Mutating a nanobody against ribosome hibernation promoting factor

The target, ribosome hibernation promoting factor from the Bacteroidota/Chlorobiota group: MIKINITSRHFKAHETLQDYIKNEIETLSKYHEEILHADVILSYEKAVNSIKSCEINIKLRDKLIAASESSDDYHKSIDKAIDKIETQLLKYKSKNKKEKNNIKKEIIKTI

The starting nanobody, numbered sequentially along its chain: QVQLVESGGGLVQAEGSLRLSCLVSGDISSFASMGWYRQAPGKQREFVARITFNDSTLYADSVRGRFTISKDNSKKTLYLQMGSLQPEDTAVYYCRLRQGRTYWGQGTQVTVSS

Computed backbone of the complex, before any changes:
Amino acid sequence: MIKINITSRHFKAHETLQDYIKNEIETLSKYHEEILHADVILSYEKAVNSIKSCEINIKLRDKLIAASESSDDYHKSIDKAIDKIETQLLKYKSKNKKEKNNIKKEIIKTI
Amino acid sequence: QVQLVESGGGLVQAEGSLRLSCLVSGDISSFASMGWYRQAPGKQREFVARITFNDSTLYADSVRGRFTISKDNSKKTLYLQMGSLQPEDTAVYYCRLRQGRTYWGQGTQVTVSS
Repeated sequence: MIKINITSRHFKAHETLQDYIKNEIETLSKYHEEILHADVILSYEKAVNSIKSCEINIKLRDKLIAASESSDDYHKSIDKAIDKIETQLLKYKSKNKKEKNNIKKEIIKTI
Repeated sequence: QVQLVESGGGLVQAEGSLRLSCLVSGDISSFASMGWYRQAPGKQREFVARITFNDSTLYADSVRGRFTISKDNSKKTLYLQMGSLQPEDTAVYYCRLRQGRTYWGQGTQVTVSS
């Protein structure tokens, strides 16, 4: 289970919206097993025709992956931010695989 | 390139049932998140239901107890079984799949008459 902290600036997010965020973030475990924690910030601008924003910060062992998206709906903003996070996780996973293979090659040469 | 094709929409009377299907051109087991959204005329697209790669489900409050999301990996299909349909359920229903990016279907119309 990923440790998830959700902050809603100047409002209280509905429990259904919080559950949506938590479940979407938990799916990121499909791509990376070592997510230490996730911090999610929900905010808005304007009382009328509100701009609804979602910032997601994912802490990995040696990196912070972040994305921020805004739209007229929190679900849309969350979806877009998750898409960006997922893309970065896939790139990070590919990089770690290459580095892991290089370390194995160096170990073999030493032995 | 992933293609999504929704089907199963149509006209149904209140309290009726429909089953929506979303056929995926790729391996559905590779997607982290799979779900249904809907959009009524003049309204924002709203979340309906979601299933994860390890079968965790979530429903919008408005449909909980009436709708059931499922998937069949062998048929490459995501399903939404809709029961106790009401006129307020009238919308275009879209499937959404996420694997490194989000994929949307073209939508299927569901119309519930009173």

The site lay mostly on helices. On the target, an acidic patch (E24, D79, D83, E86) faced the binder's R50 in CDR2 and R96, R98 and T102 in CDR3. The target's T27, K30 and Y31 met CDR1 and CDR2, while its Y20 touched framework and CDR2 residues. All structures and binding effects here were computed, and none was measured. Each mutant was built on and compared with the reference, the best design up to that point.

S33I/R96Y/T102N was predicted to bind much more weakly, and no reliable pose emerged. Binder S33 in CDR1 had hydrogen-bonded to target E24, R96 had formed salt bridges with target E24 and D79, and T102 had hydrogen-bonded to target D83. Losing a hydroxyl and a positive charge beside these acids probably hurt.

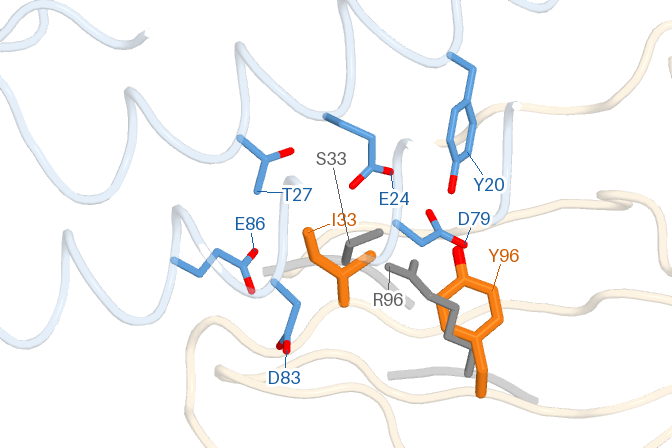
R96Y and S33I near target E24 and D79, with old side chains in gray, new ones in orange and target residues in blue. Here and below, any dashes link polar atoms that lie close in one sampled model; some don't hold up in repeat predictions, and the text doesn't count them.

With T52E/F53S/R101P, predicted affinity decreased sharply, leaving the binder's position uncertain. Binder T52 and F53 had rested against target T27, F53 also against K30, while R101 in CDR3 only grazed the target. Removing the ring and adding an acid near an acidic surface were both plausible causes.

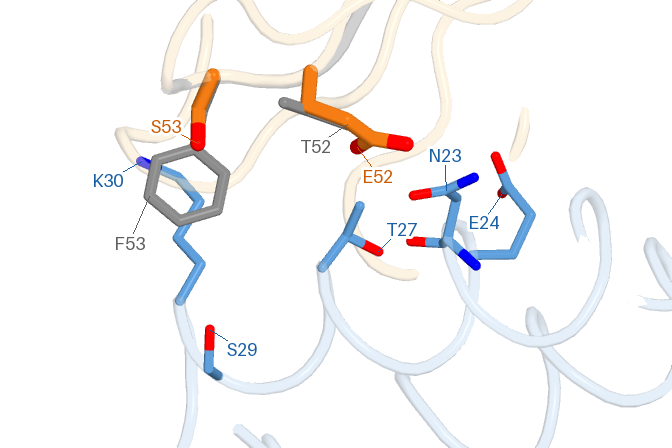
F53S and T52E overlaid on the reference pose, near target T27 and K30.

R98Q/G100N sent computed binding far down, with no trustworthy model of the complex. Binder R98 had bridged target E24 and E86, hydrogen-bonded to T27 and touched I82. Glutamine lacks the charge for such bridges. Asparagine may also have disturbed CDR3, where the G100 backbone had bonded to target E86 and T87.

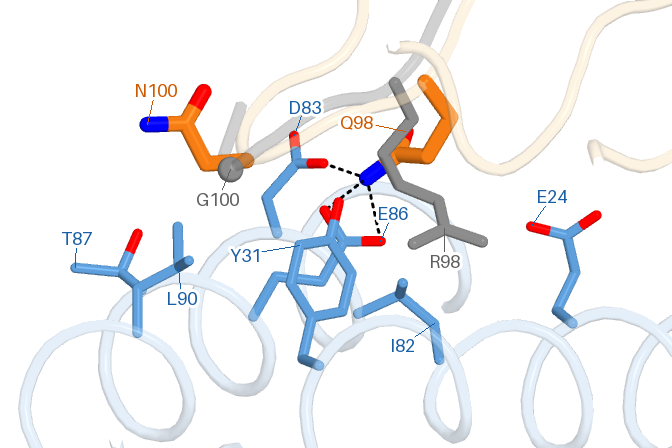
R98Q and G100N near target E24, E86 and T87.

For S29T/S30E/G100P, predicted binding was weaker and the pose was unresolved. In CDR1, the S29 backbone had bonded to target K30, and S30 had been peripheral. Proline has no backbone NH and restricts loop shape, so it may have broken the bonds made by binder G100.

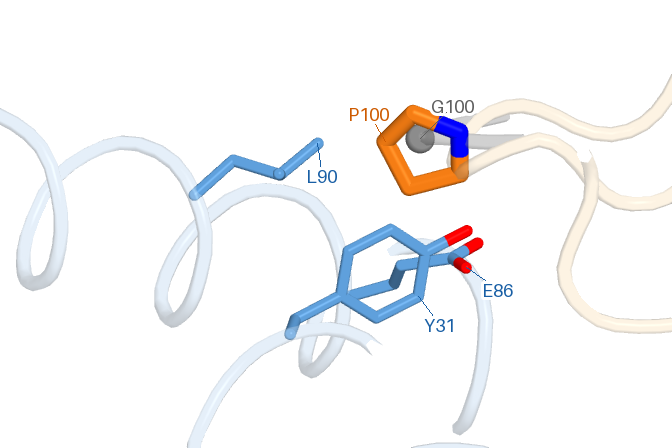
G100P overlaid on the reference pose, near target Y31, E86 and L90.

A32P/R50G/R101K was predicted to bind more tightly and became the reference. Binder A32 in CDR1 had lain against target Y31, whereas proline lay against T27 and K30, perhaps also stiffening the loop. K101 stayed marginal. Glycine gave up R50's salt bridge to target E24 and its contact with N23, so the other mutations may have outweighed a loss there.

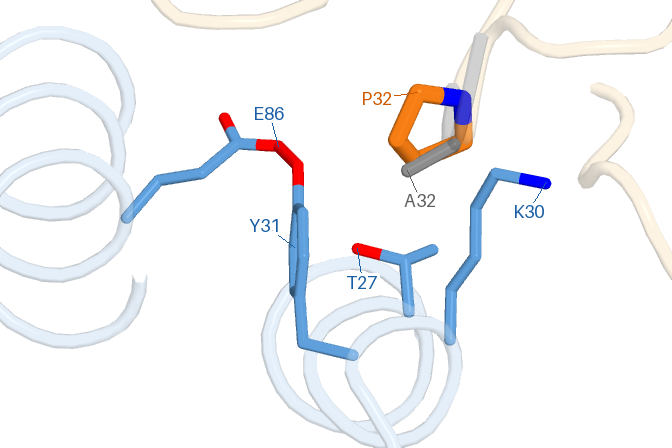
A32P near target T27, K30 and Y31.

F53Y/L58N increased predicted affinity, and both CDR2 mutations were carried forward. Tyrosine kept the ring against target T27 and K30. Asparagine retained leucine's contacts with target D19 and Y20 and added hydrogen bonds to N23 and the Y20 backbone, while binder R98 gained a salt bridge to target D83. A polar side chain seemed to suit position 58, although it was not tested alone.

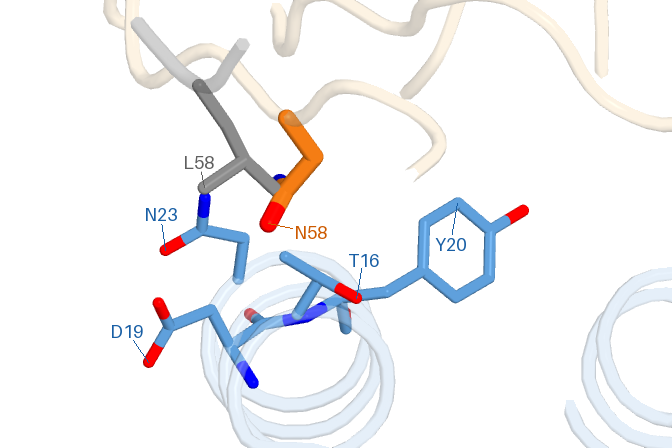
L58N near target D19, Y20 and N23.

Predicted affinity for S33I/Y59W was far lower, and the binder could not be placed with confidence. Binder Y59 in CDR2 had only brushed target T16. Isoleucine could not replace the hydrogen bond from binder S33 to target E24, the likelier problem, though tryptophan's bulk could have contributed.

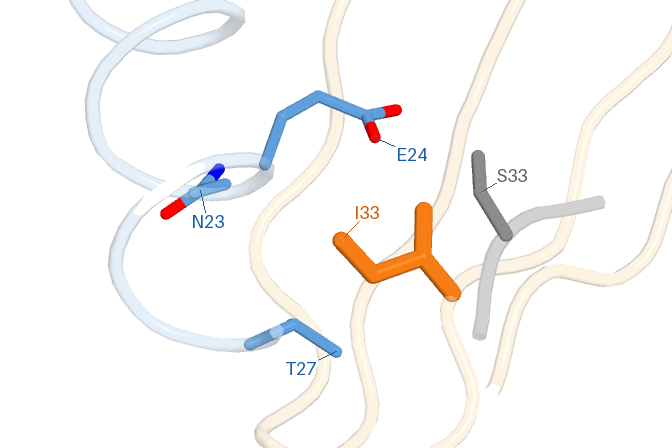
S33I near target N23, E24 and T27.

S30R/R98G made predicted binding much weaker. Binder R30 skimmed target K30, as serine had. Glycine at 98 lost the salt bridges to target E24, D83 and E86, the hydrogen bond to T27 and the packing around I82. Small gains elsewhere apparently could not replace that central arginine.

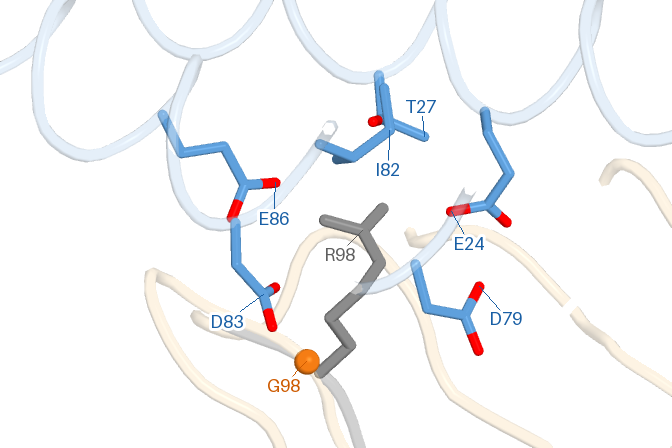
R98G near target E24, D83 and E86.

Computed binding went down steeply with Y53E/G100S, and the pose shifted. Binder E53 formed a salt bridge with target K30 in place of the ring's packing. S100 met target Y31 and H32, whereas the glycine backbone had bonded to D83 and E86. Binder P32 and S33 also lost their contacts, so the new interactions seemed a poor trade.

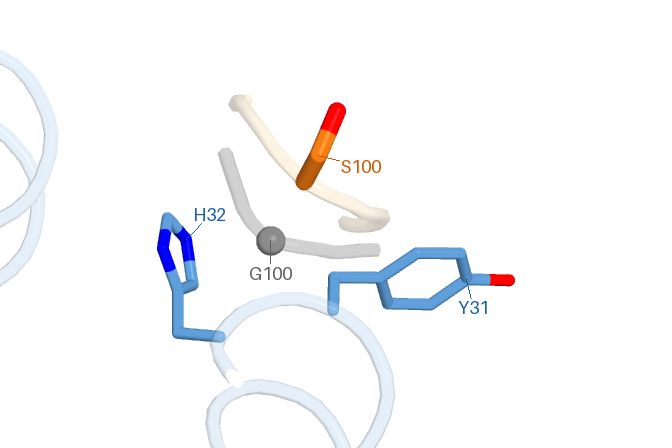
G100S near target Y31 and H32, with the previous binder overlaid on the new pose.

S30D/Y53E/G100P was predicted to bind far more weakly and gave no dependable pose. Binder S30 had contributed little contact. The likelier costs were the missing Y53 ring against target T27 and K30, and proline where the backbone had bonded to target D83 and E86.

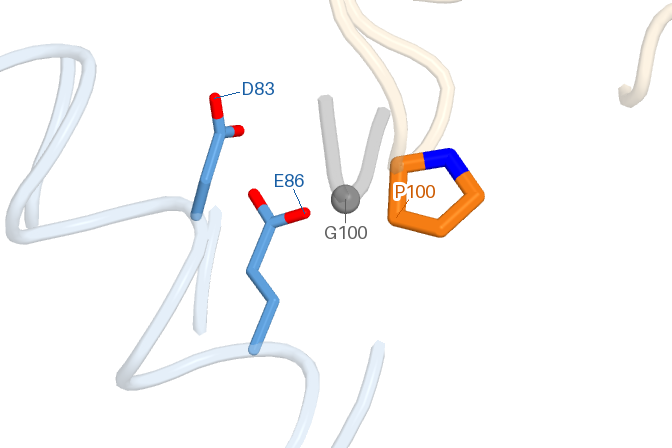
G100P overlaid on the reference pose, near target D83 and E86.

With S30N/S33E/R96L, predicted affinity was much lower and the model was unreliable. Binder S30 was peripheral, but glutamate at 33 would have put like charges together at target E24. Leucine at 96 could not keep the salt bridge to target D79.

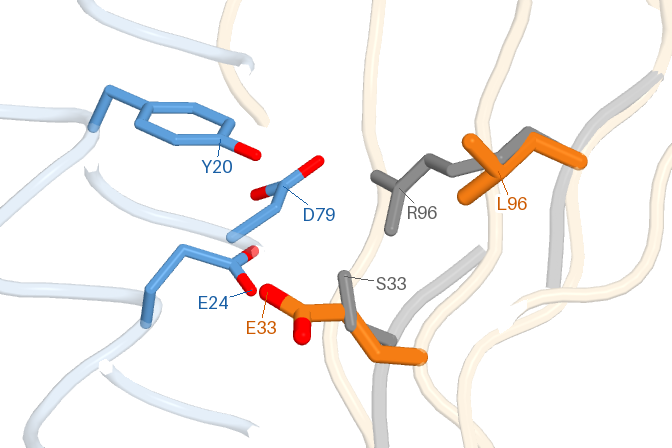
S33E and R96L overlaid on the reference pose, near target E24 and D79.

S30Y/Y53D/G100M greatly decreased predicted affinity, with no convincing placement. Beside the change at marginal S30, aspartate removed the ring that had covered target T27 and K30. Methionine added bulk where the binder's backbone had approached target D83 and E86, possibly crowding that contact.

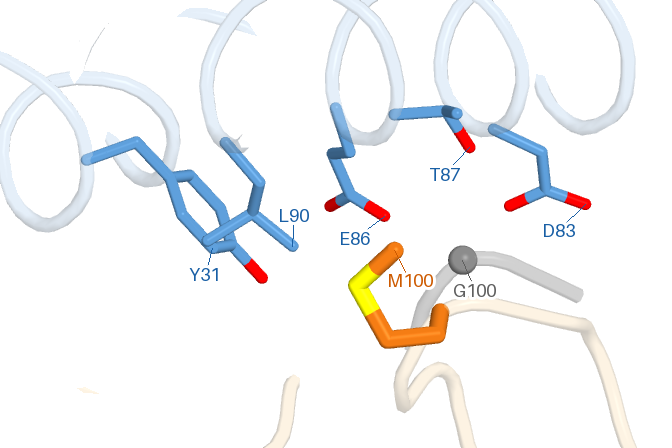
G100M near target D83, E86 and T87.

Predicted binding of Y53G/R96K was far weaker, and its pose was uncertain. Glycine removed the side chain that had rested on target T27 and K30. Lysine kept the charge that had paired with target D79, though with different geometry, and its own effect could not be separated.

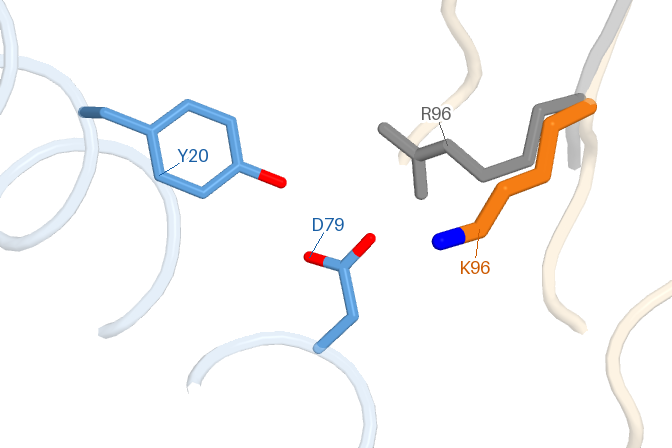
R96K overlaid on the reference pose, near target Y20 and D79.

For Y53R/Y59W, computed binding dropped a long way and no clear pose was found. Arginine replaced the binder's ring with a positive charge beside target K30, which may have repelled it. Tryptophan enlarged a residue that had scarcely reached target T16, leaving its role unclear.

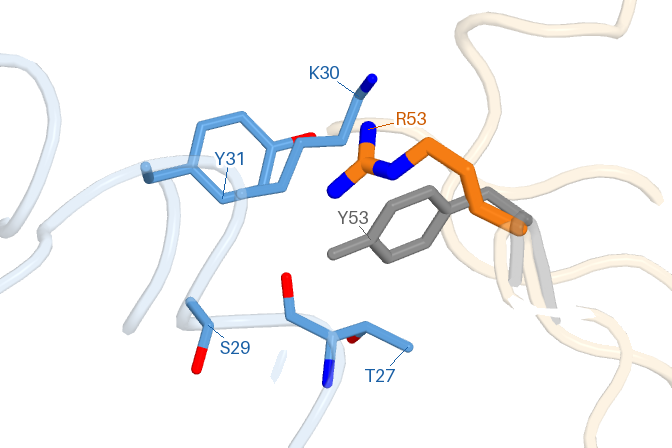
Y53R overlaid on the reference pose, near target T27 and K30.

F31V/G50R had higher predicted affinity and became the reference. Binder position 31 in CDR1 made no lasting target contact either way. The restored R50 formed a salt bridge with target E24, lay against Y20 and bonded to its backbone, where glycine had offered nothing. The salt bridge to target D83 passed from binder R98 to R96. Arginine was the more evident explanation, but valine could have acted through loop shape.

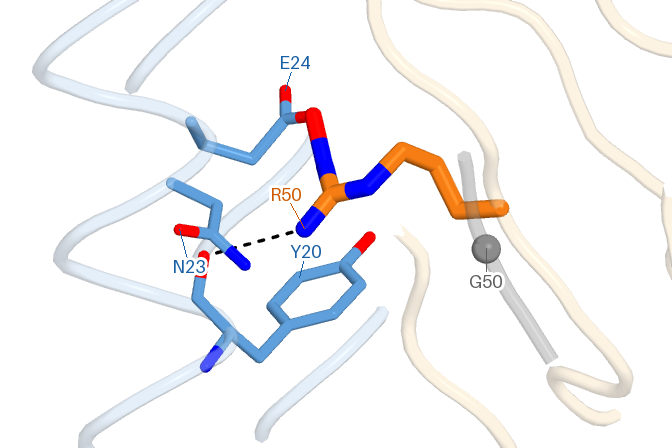
G50R near target Y20, N23 and E24.

S33H/R50Y was predicted to bind much more weakly, without a credible pose. Both binder positions had engaged target E24. Tyrosine removed the salt bridge, and histidine may have been too large for serine's place.

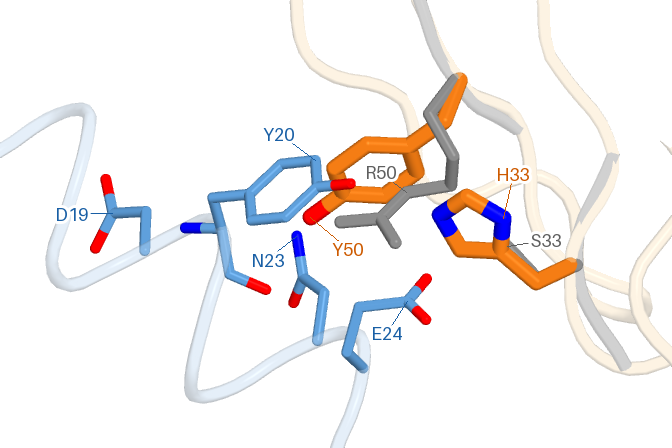
R50Y and S33H overlaid on the reference pose, near target Y20 and E24.

With S56F/R96E, predicted affinity decreased greatly. Binder F56 in CDR2 touched target N23, as serine had. E96 lost arginine's salt bridges to target D79 and D83 and made no stable contact, consistent with charge repulsion. Binder R50 picked up a bridge to D79, apparently too little to compensate.

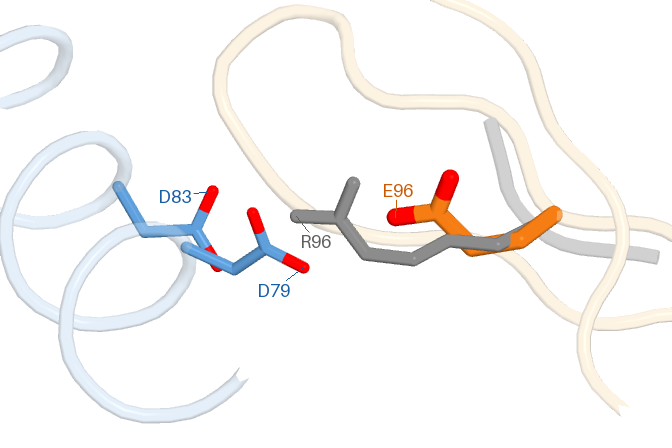
R96E near target D79 and D83.

The best design overall carried F31V/A32P/F53Y/L58N/R101K, with R50 restored. It was predicted to bind much more tightly than the starting nanobody, and its modelled interface was confident.

Its sequence: QVQLVESGGGLVQAEGSLRLSCLVSGDISSVPSMGWYRQAPGKQREFVARITYNDSTNYADSVRGRFTISKDNSKKTLYLQMGSLQPEDTAVYYCRLRQGKTYWGQGTQVTVSS

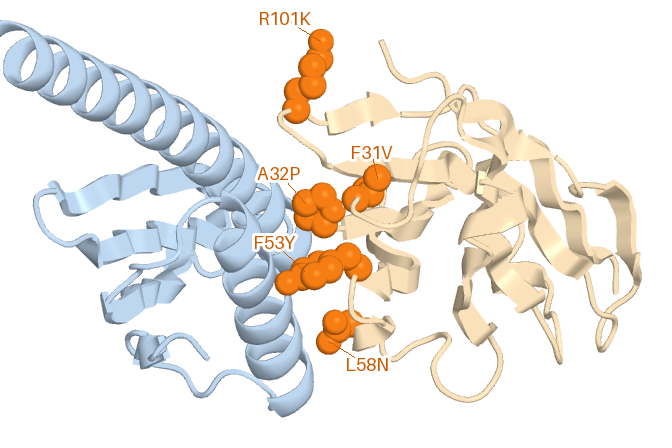
The final complex, with the target in pale blue, the binder in pale orange and side chains that differ from the start as orange spheres.

The predictions favored positive charge facing the target's acidic patch: binder R96 at D79 and D83, R98 at E24 and E86, and probably R50 at E24 and Y20, although one improved mutant lacked it. They also favored a small hydrogen-bonding serine at binder 33, and glycine at 100, whose backbone met target E86. Around target T27, K30 and Y31, the preferred designs had proline at binder 32 and an aromatic ring at 53, while asparagine at 58 suited target Y20 and N23. The framework's Y37 and F47, never mutated, rested at target D79 and at Y20 and H75, respectively.

The predictions argued against removing or reversing the charges at binder 96 and 98, enlarging 33 or 100, and replacing the ring at 53 with a small or charged side chain. Because every mutant combined mutations, these preferences remained inferences from recurring patterns.